The site on this S1 motif domain-containing protein from Gammaproteobacteria poses a mixed chemical problem. Its strands and loops display phenylalanines and other greasy side chains right beside arginines, lysines and aspartates. A binder has to cover the oily parts without leaving the neighboring charges cut off from water and short of a partner.

Our binder is a nanobody, and a script chooses the changes, making each on the best design so far, the incumbent. Every structure and binding effect described here is computed rather than measured. Numbering runs sequentially along each chain, not by an antibody scheme.

The target: MRDIIGKGGATIRGISEQTSATVDIDDSGLVKIYGQDKDSCQAALKMIEEITAEAEIGKIYEGTVARIVDFGAFVTFLPGVDGLVHISQIADERVEKVTDYLSEGQKIQVVVLDVDQRGRVKLSIKEVKNAQQPA

The starting nanobody: QVQLQESGGGLVQPGGSLRLSCAASGRTDNISYMSWFRQAPGKEREFVATADLVDGETFYADSVQGRFTVSRDNAKNTVYLQMNSLKPEDTAVYYCAIAALGGSRTYDFYWGQGTQVTVSS

Predicted complex (target, then binder):
Amino acid sequence: MRDIIGKGGATIRGISEQTSATVDIDDSGLVKIYGQDKDSCQAALKMIEEITAEAEIGKIYEGTVARIVDFGAFVTFLPGVDGLVHISQIADERVEKVTDYLSEGQKIQVVVLDVDQRGRVKLSIKEVKNAQQPA
Amino acid sequence: QVQLQESGGGLVQPGGSLRLSCAASGRTDNISYMSWFRQAPGKEREFVATADLVDGETFYADSVQGRFTVSRDNAKNTVYLQMNSLKPEDTAVYYCAIAALGGSRTYDFYWGQGTQVTVSS
């Protein structure tokens, strides 16, 4: 909720302007959406859901490689959210150089392995195949 | 904003030891990783070691594994690189770098100015 309000005085106005809906957030964190029709309200709801999305362990995302370092790649996988793909998580075989497999700006699928107590997200490329299989 | 100050470089004989320090100041509560890189004359900058400041894991380049150790002083927001069994090939400018998780939940990267290490007879 703070991300909607704190970053998003401008973000809330942008949603309202794009969707023609009014967005209100009360002190309990309940989001109220008022619009002329169902389509306006659903568009505003979708935009709010994207801004407030949290990383879910085990879920697959399409991410963009934001930065490559020698021990892995930082990947933007939700709006405004980066996680780390450790070099051991890139492929089943040994990866000697991250740049042999990944480039900055590349779109890739990743799965969330863990979210730590500071909100850091650990991602995997190689484990995507396991997350796609039925439990 | 974060400022980084490296110290501890110098001239040392082969087989000797040095301890580098990287002190972070400014906003330090969101630093996730502190890393050491080095660049020898005429070479590309190369990774040396990283400390994960949240869970305490450390990572090392193969070329320094077993000789260099990263440690931290939580009270001072300082990371150390203990360099033992130094070789002439370790001669380089050593840089501290950090990855900080910002309020937008993306990482910002900051670099220090470097400290010279020379290993020579």

## Step 1: p.Tyr33Thr

Tyr33, in the binder's CDR1, rests against target Phe74 and Leu84 and hydrogen-bonds to target Arg120. Applied to the starting design, p.Tyr33Thr is predicted to disfavor binding and is dropped. No reliable pose emerges, but threonine is probably too short to replace the ring or deliver its hydroxyl to the same spot.

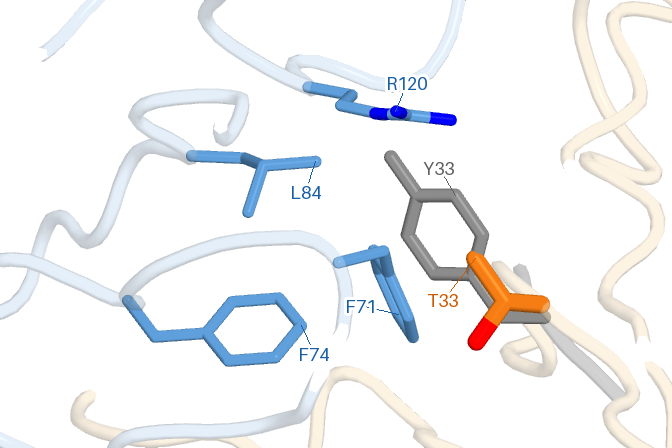
The p.Tyr33Thr change, with the old side chain gray, the new one orange, and target Phe71, Phe74, Leu84 and Arg120 blue. Each close-up shows one of several predicted models, with close polar atoms joined by dashes; a bond that most other predictions lack is treated as absent in the text.

## Step 2: p.Gly103Pro

Gly103, in CDR3, has no lasting contact with the target. After p.Gly103Pro, the binder is expected to hold on more tightly, and it becomes the incumbent. Proline makes no steady contact either, though binder Phe59 picks up target Phe71 and Ile87 while binder Phe47 loses Phe71. Proline restricts the backbone, so it may steady the loop in a useful shape.

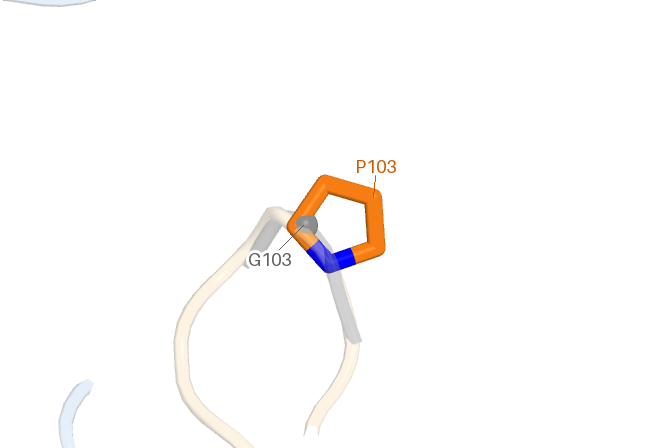
The p.Gly103Pro change, with no target residue near enough to draw.

## Step 3: p.Tyr33Gly

Binder Tyr33 now touches target Phe71 as well as Phe74, Leu84 and Arg120. Under p.Tyr33Gly, the modelled interface becomes much weaker, so tyrosine stays. The variant cannot be placed with confidence; removing the whole side chain presumably leaves the hydrophobic patch uncovered.

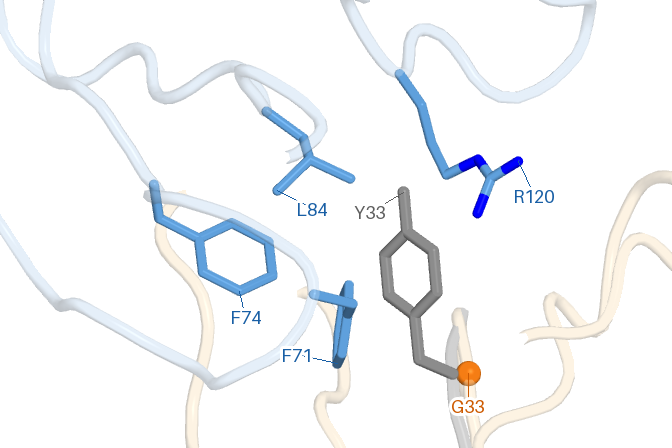
The p.Tyr33Gly variant laid onto the earlier pose, beside target Phe71, Phe74, Leu84 and Arg120.

## Step 4: p.Asp55Asn

Asp55, in CDR2, forms a salt bridge with target Lys122. With p.Asp55Asn present, the binder's predicted hold loosens, and the incumbent stands. Asparagine only grazes target Arg120 and Lys122, and binder Ile31 loses its backbone hydrogen bond to target Arg118. The two side chains are nearly the same size, which points to the missing charge.

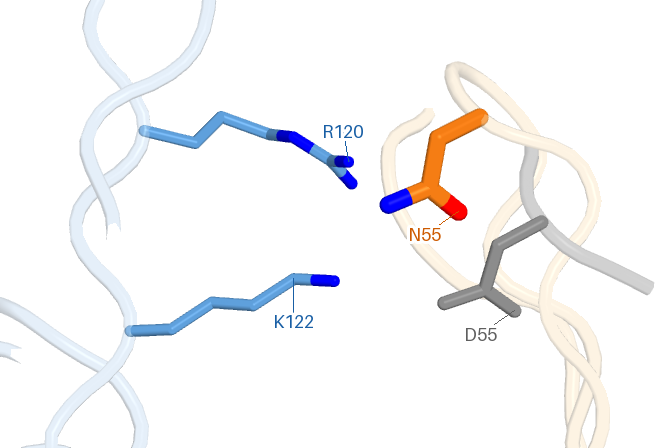
The p.Asp55Asn change near target Arg120 and Lys122.

## Step 5: p.Phe109Glu

Phe109, in CDR3, lies against target Arg67 and Phe74. The short version for p.Phe109Glu: predicted binding is worse, and the change is discarded. The pose is uncertain. Glutamate could in principle pair with the arginine, but that seems a poor trade for an aromatic face.

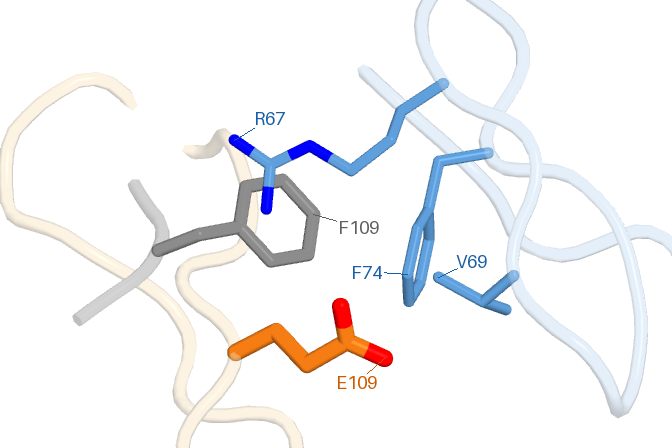
The p.Phe109Glu change near target Arg67, Val69 and Phe74.

## Step 6: p.Asn30Gly

Asn30, in CDR1, just brushes target Arg118. Applied to the incumbent, p.Asn30Gly is predicted to favor binding and is carried forward. Glycine makes the same faint contact, so the contacts do not explain the gain.

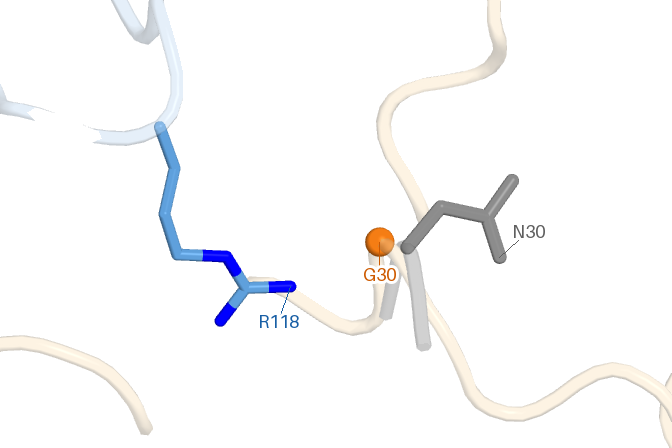
The p.Asn30Gly change beside target Arg118.

## Step 7: p.Tyr107Glu

Tyr107, in CDR3, presses against target Phe74 and Asp82. After p.Tyr107Glu, the binder is expected to hold on far more loosely than the incumbent, which remains. There is no dependable pose, but the change plausibly costs twice, removing ring packing and bringing a negative charge toward the aspartate.

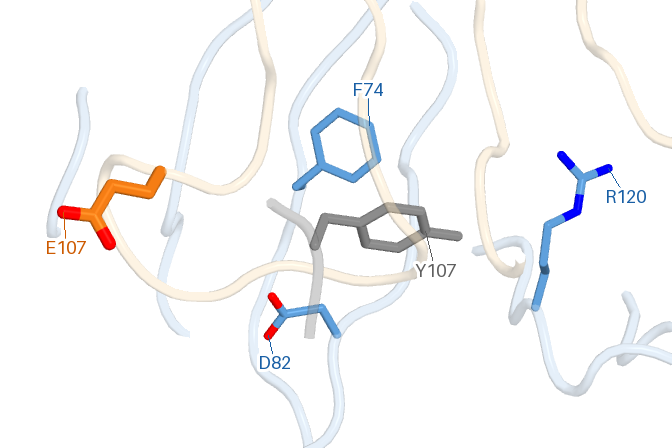
The p.Tyr107Glu variant laid onto the earlier pose, with target Phe74, Asp82 and Arg120.

## Step 8: p.Val54Glu + p.Ser104Leu

Val54, in CDR2, leans on target Arg118 and Arg120, while Ser104, in CDR3, skims target Gly80. Under p.Val54Glu + p.Ser104Leu, the computed interface becomes much weaker, and neither is kept. An acid beside arginines looks attractive on paper, but with simultaneous changes and no trustworthy pose, we cannot tell which does the damage.

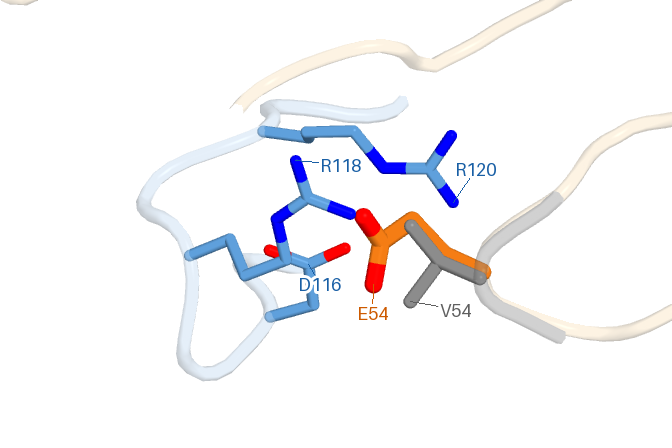
The p.Val54Glu change laid onto the earlier pose, with target Asp116, Arg118 and Arg120.

## Step 9: p.Thr50Val + p.Gly102Thr

Thr50, in CDR2, touches target Phe71; Gly102, in CDR3, has no steady partner. With p.Thr50Val + p.Gly102Thr present, the predicted hold tightens, and both join the incumbent.

Val50 still meets Phe71, and Thr102 finds no lasting contact. Binder Ser35 and Phe47 also reach Phe71, and binder Glu44 gains a salt bridge to target Lys97. In exchange, binder Phe59, Arg105 and Thr106 lose target Phe71, Glu54 and Gly80, respectively. Valine may suit the aromatic neighbor better, though this step cannot separate the two changes.

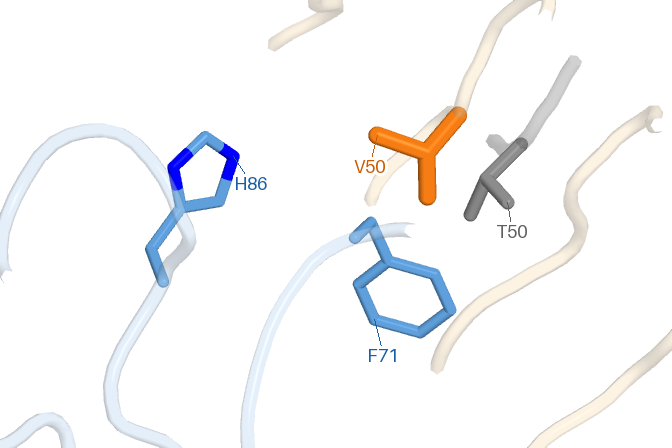
The p.Thr50Val change beside target Phe71 and His86.

## Step 10: p.Phe109Tyr

Binder Phe109 now sits against target Arg67, Val69 and Phe74. The short version for p.Phe109Tyr: predicted binding is better, and the change is adopted.

Tyrosine keeps the Arg67 and Val69 contacts and hydrogen-bonds to both the backbone and side chain of target Asp70. Binder Ser35 also bonds to Asp70, and binder Phe47 and Leu101 gain target Ile87 and Arg120, respectively, while binder Tyr33 leaves Phe74. The likely advantage is a hydroxyl that satisfies a polar neighbor without sacrificing the ring.

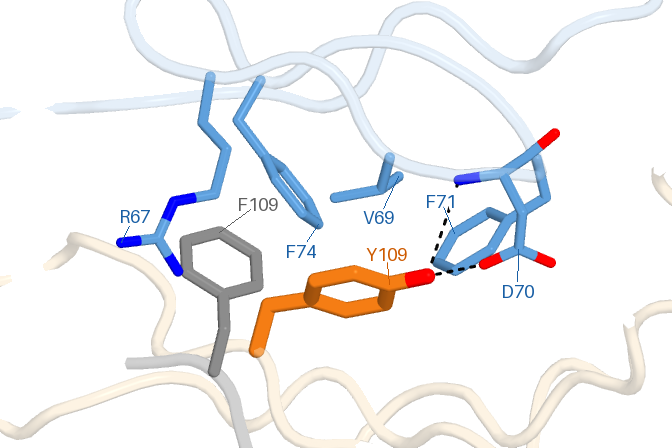
The p.Phe109Tyr change among target Arg67, Val69, Asp70, Phe71 and Phe74.

## Step 11: p.Arg105Ala

Arg105, in CDR3, rests on target Val81 and shares a backbone-to-backbone hydrogen bond with target Asp82, but it also lies near the like charge of target Lys7. Applied to the incumbent, p.Arg105Ala is predicted to disfavor binding strongly, so arginine stays. No clear pose results. The long side chain's packing, perhaps supporting the backbone pairing, seems to outweigh any repulsion.

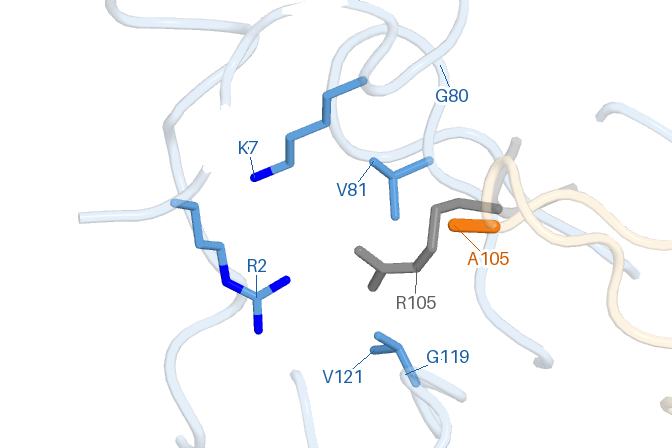
The p.Arg105Ala variant laid onto the earlier pose, with target residues including Lys7, Gly80 and Val81.

## Step 12: p.Asp55Leu

Binder Asp55 still pairs with target Lys122. After p.Asp55Leu, the binder is expected to hold on far more loosely, and the change is dropped. Its placement is unreliable, but the trend makes chemical sense: asparagine gives up the charge, and leucine gives up polarity too.

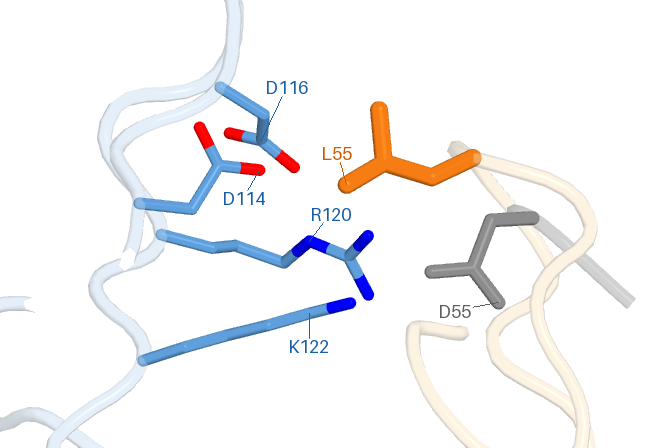
The p.Asp55Leu change near target Asp114, Asp116, Arg120 and Lys122.

## Step 13: p.Tyr33Asn

Binder Tyr33 currently contacts target Phe71 and Leu84 and hydrogen-bonds to Arg120. Under p.Tyr33Asn, the modelled interface becomes much weaker, leaving the incumbent in place. The pose is unresolved. As with threonine, a small polar group probably cannot supply tyrosine's reach and bulk.

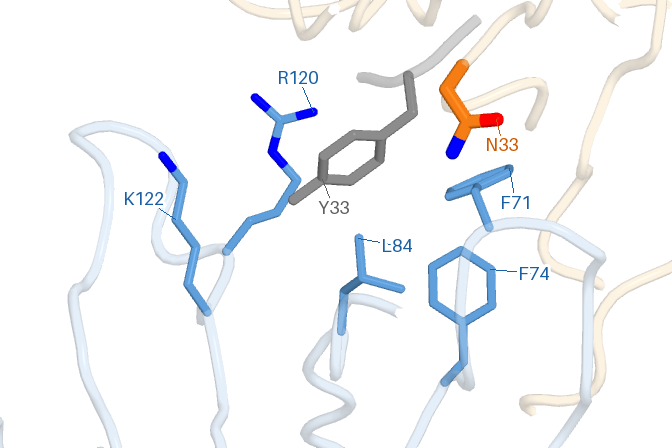
The p.Tyr33Asn change among target Phe71, Phe74, Leu84, Arg120 and Lys122.

## Step 14: p.Val50Thr

Binder Val50 now nestles against target Phe71 and His86, and p.Val50Thr restores the original residue while keeping binder Thr102. With this reversal, the predicted hold loosens sharply, so valine is retained.

Threonine keeps only Phe71. Binder Tyr33 and Ser35 lose their hydrogen bonds to target Arg120 and Asp70, and binder Asp62 leaves target Arg94, although binder Tyr109 gains target Phe74. This isolates valine's value in the current design: its methyl probably suits the spot better than a similarly sized hydroxyl.

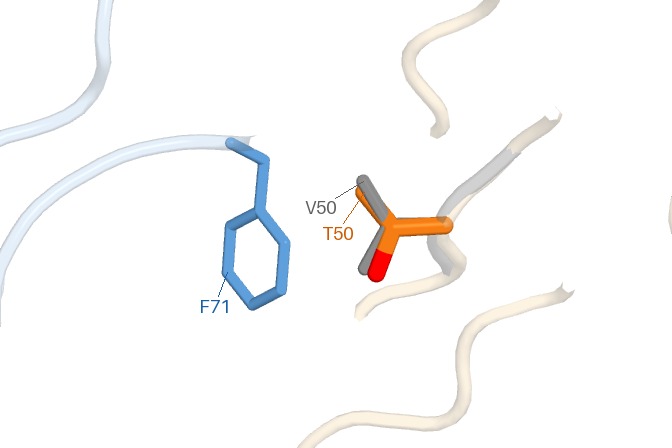
The p.Val50Thr change beside target Phe71, with the old binder laid onto the new pose.

## Step 15: p.Gly30Ser

Binder Gly30 only grazes target Arg118. The short version for p.Gly30Ser: likely no change in predicted binding, so glycine stays. Serine makes no steady contact, suggesting that either small residue fits this peripheral position.

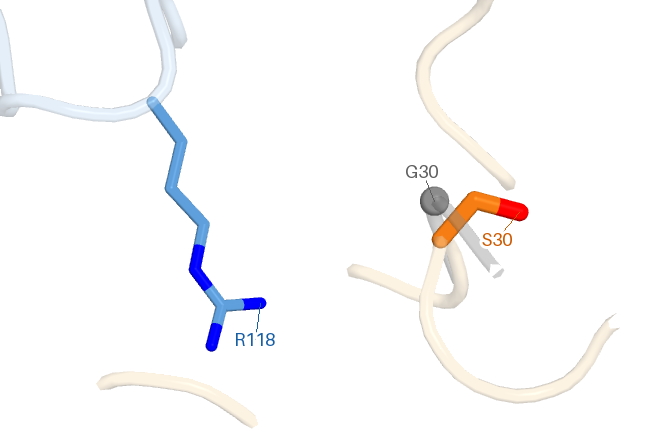
The p.Gly30Ser change near target Arg118.

## Step 16: p.Tyr33Phe + p.Val54Trp

Binder Tyr33 touches target Phe71 and Leu84 and bonds to Arg120, while binder Val54 lies against target Arg118 and Arg120. Applied to the incumbent, p.Tyr33Phe + p.Val54Trp is predicted to disfavor binding strongly, and both are discarded.

Each new residue keeps the old packing partners, but phenylalanine cannot make the Arg120 hydrogen bond. Binder Ser35 loses its bond to target Asp70, binder Phe47 leaves target Ile87, and binder Tyr109 gains target Phe71. The missing hydroxyl, tryptophan's bulk or both could be responsible.

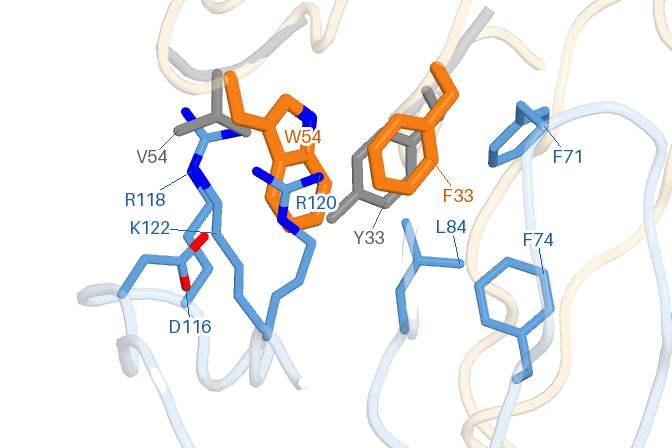
The p.Tyr33Phe + p.Val54Trp changes, with target residues including Phe71, Leu84, Arg118 and Arg120.

## What this target wants

The best design comes from step 10 and carries p.Asn30Gly + p.Thr50Val + p.Gly102Thr + p.Gly103Pro + p.Phe109Tyr. It is predicted to bind far better than the start, with a confidently modelled interface.

Its sequence: QVQLQESGGGLVQPGGSLRLSCAASGRTDGISYMSWFRQAPGKEREFVAVADLVDGETFYADSVQGRFTVSRDNAKNTVYLQMNSLKPEDTAVYYCAIAALTPSRTYDYYWGQGTQVTVSS

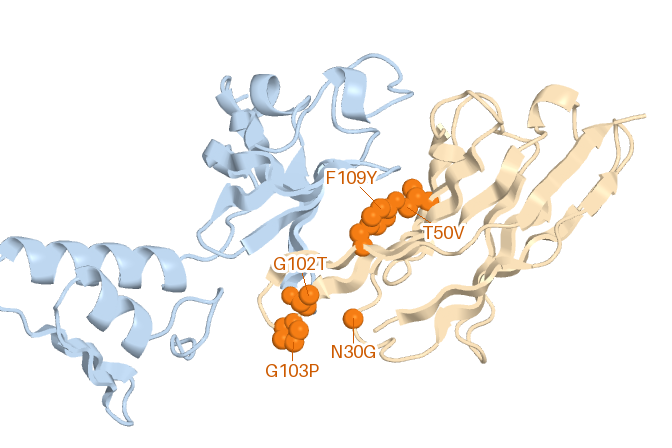
The final complex, with the target pale blue, the binder pale orange and side chains that differ from the start as orange spheres.

The predictions favor hydrophobic cover with well-placed polar groups. On the binder, that means tyrosine at 33, spanning target Phe71, Leu84 and Arg120; tyrosine at 107, against target Phe74; and tyrosine at 109, reaching target Asp70. Valine suits position 50, beside target Phe71 and His86. Binder Asp52 and Asp55 answer the charges of target Arg120 and Lys122, though only Asp55 is tested, and binder Arg105 lies along target Val81 and Asp82. Outside the main contacts, the predictions prefer proline at binder position 103 and a small residue at 30.

They argue against shrinking binder Tyr33 or Arg105, neutralizing Asp55, putting a hydroxyl at 50, or trading the rings at 107 and 109 for acids.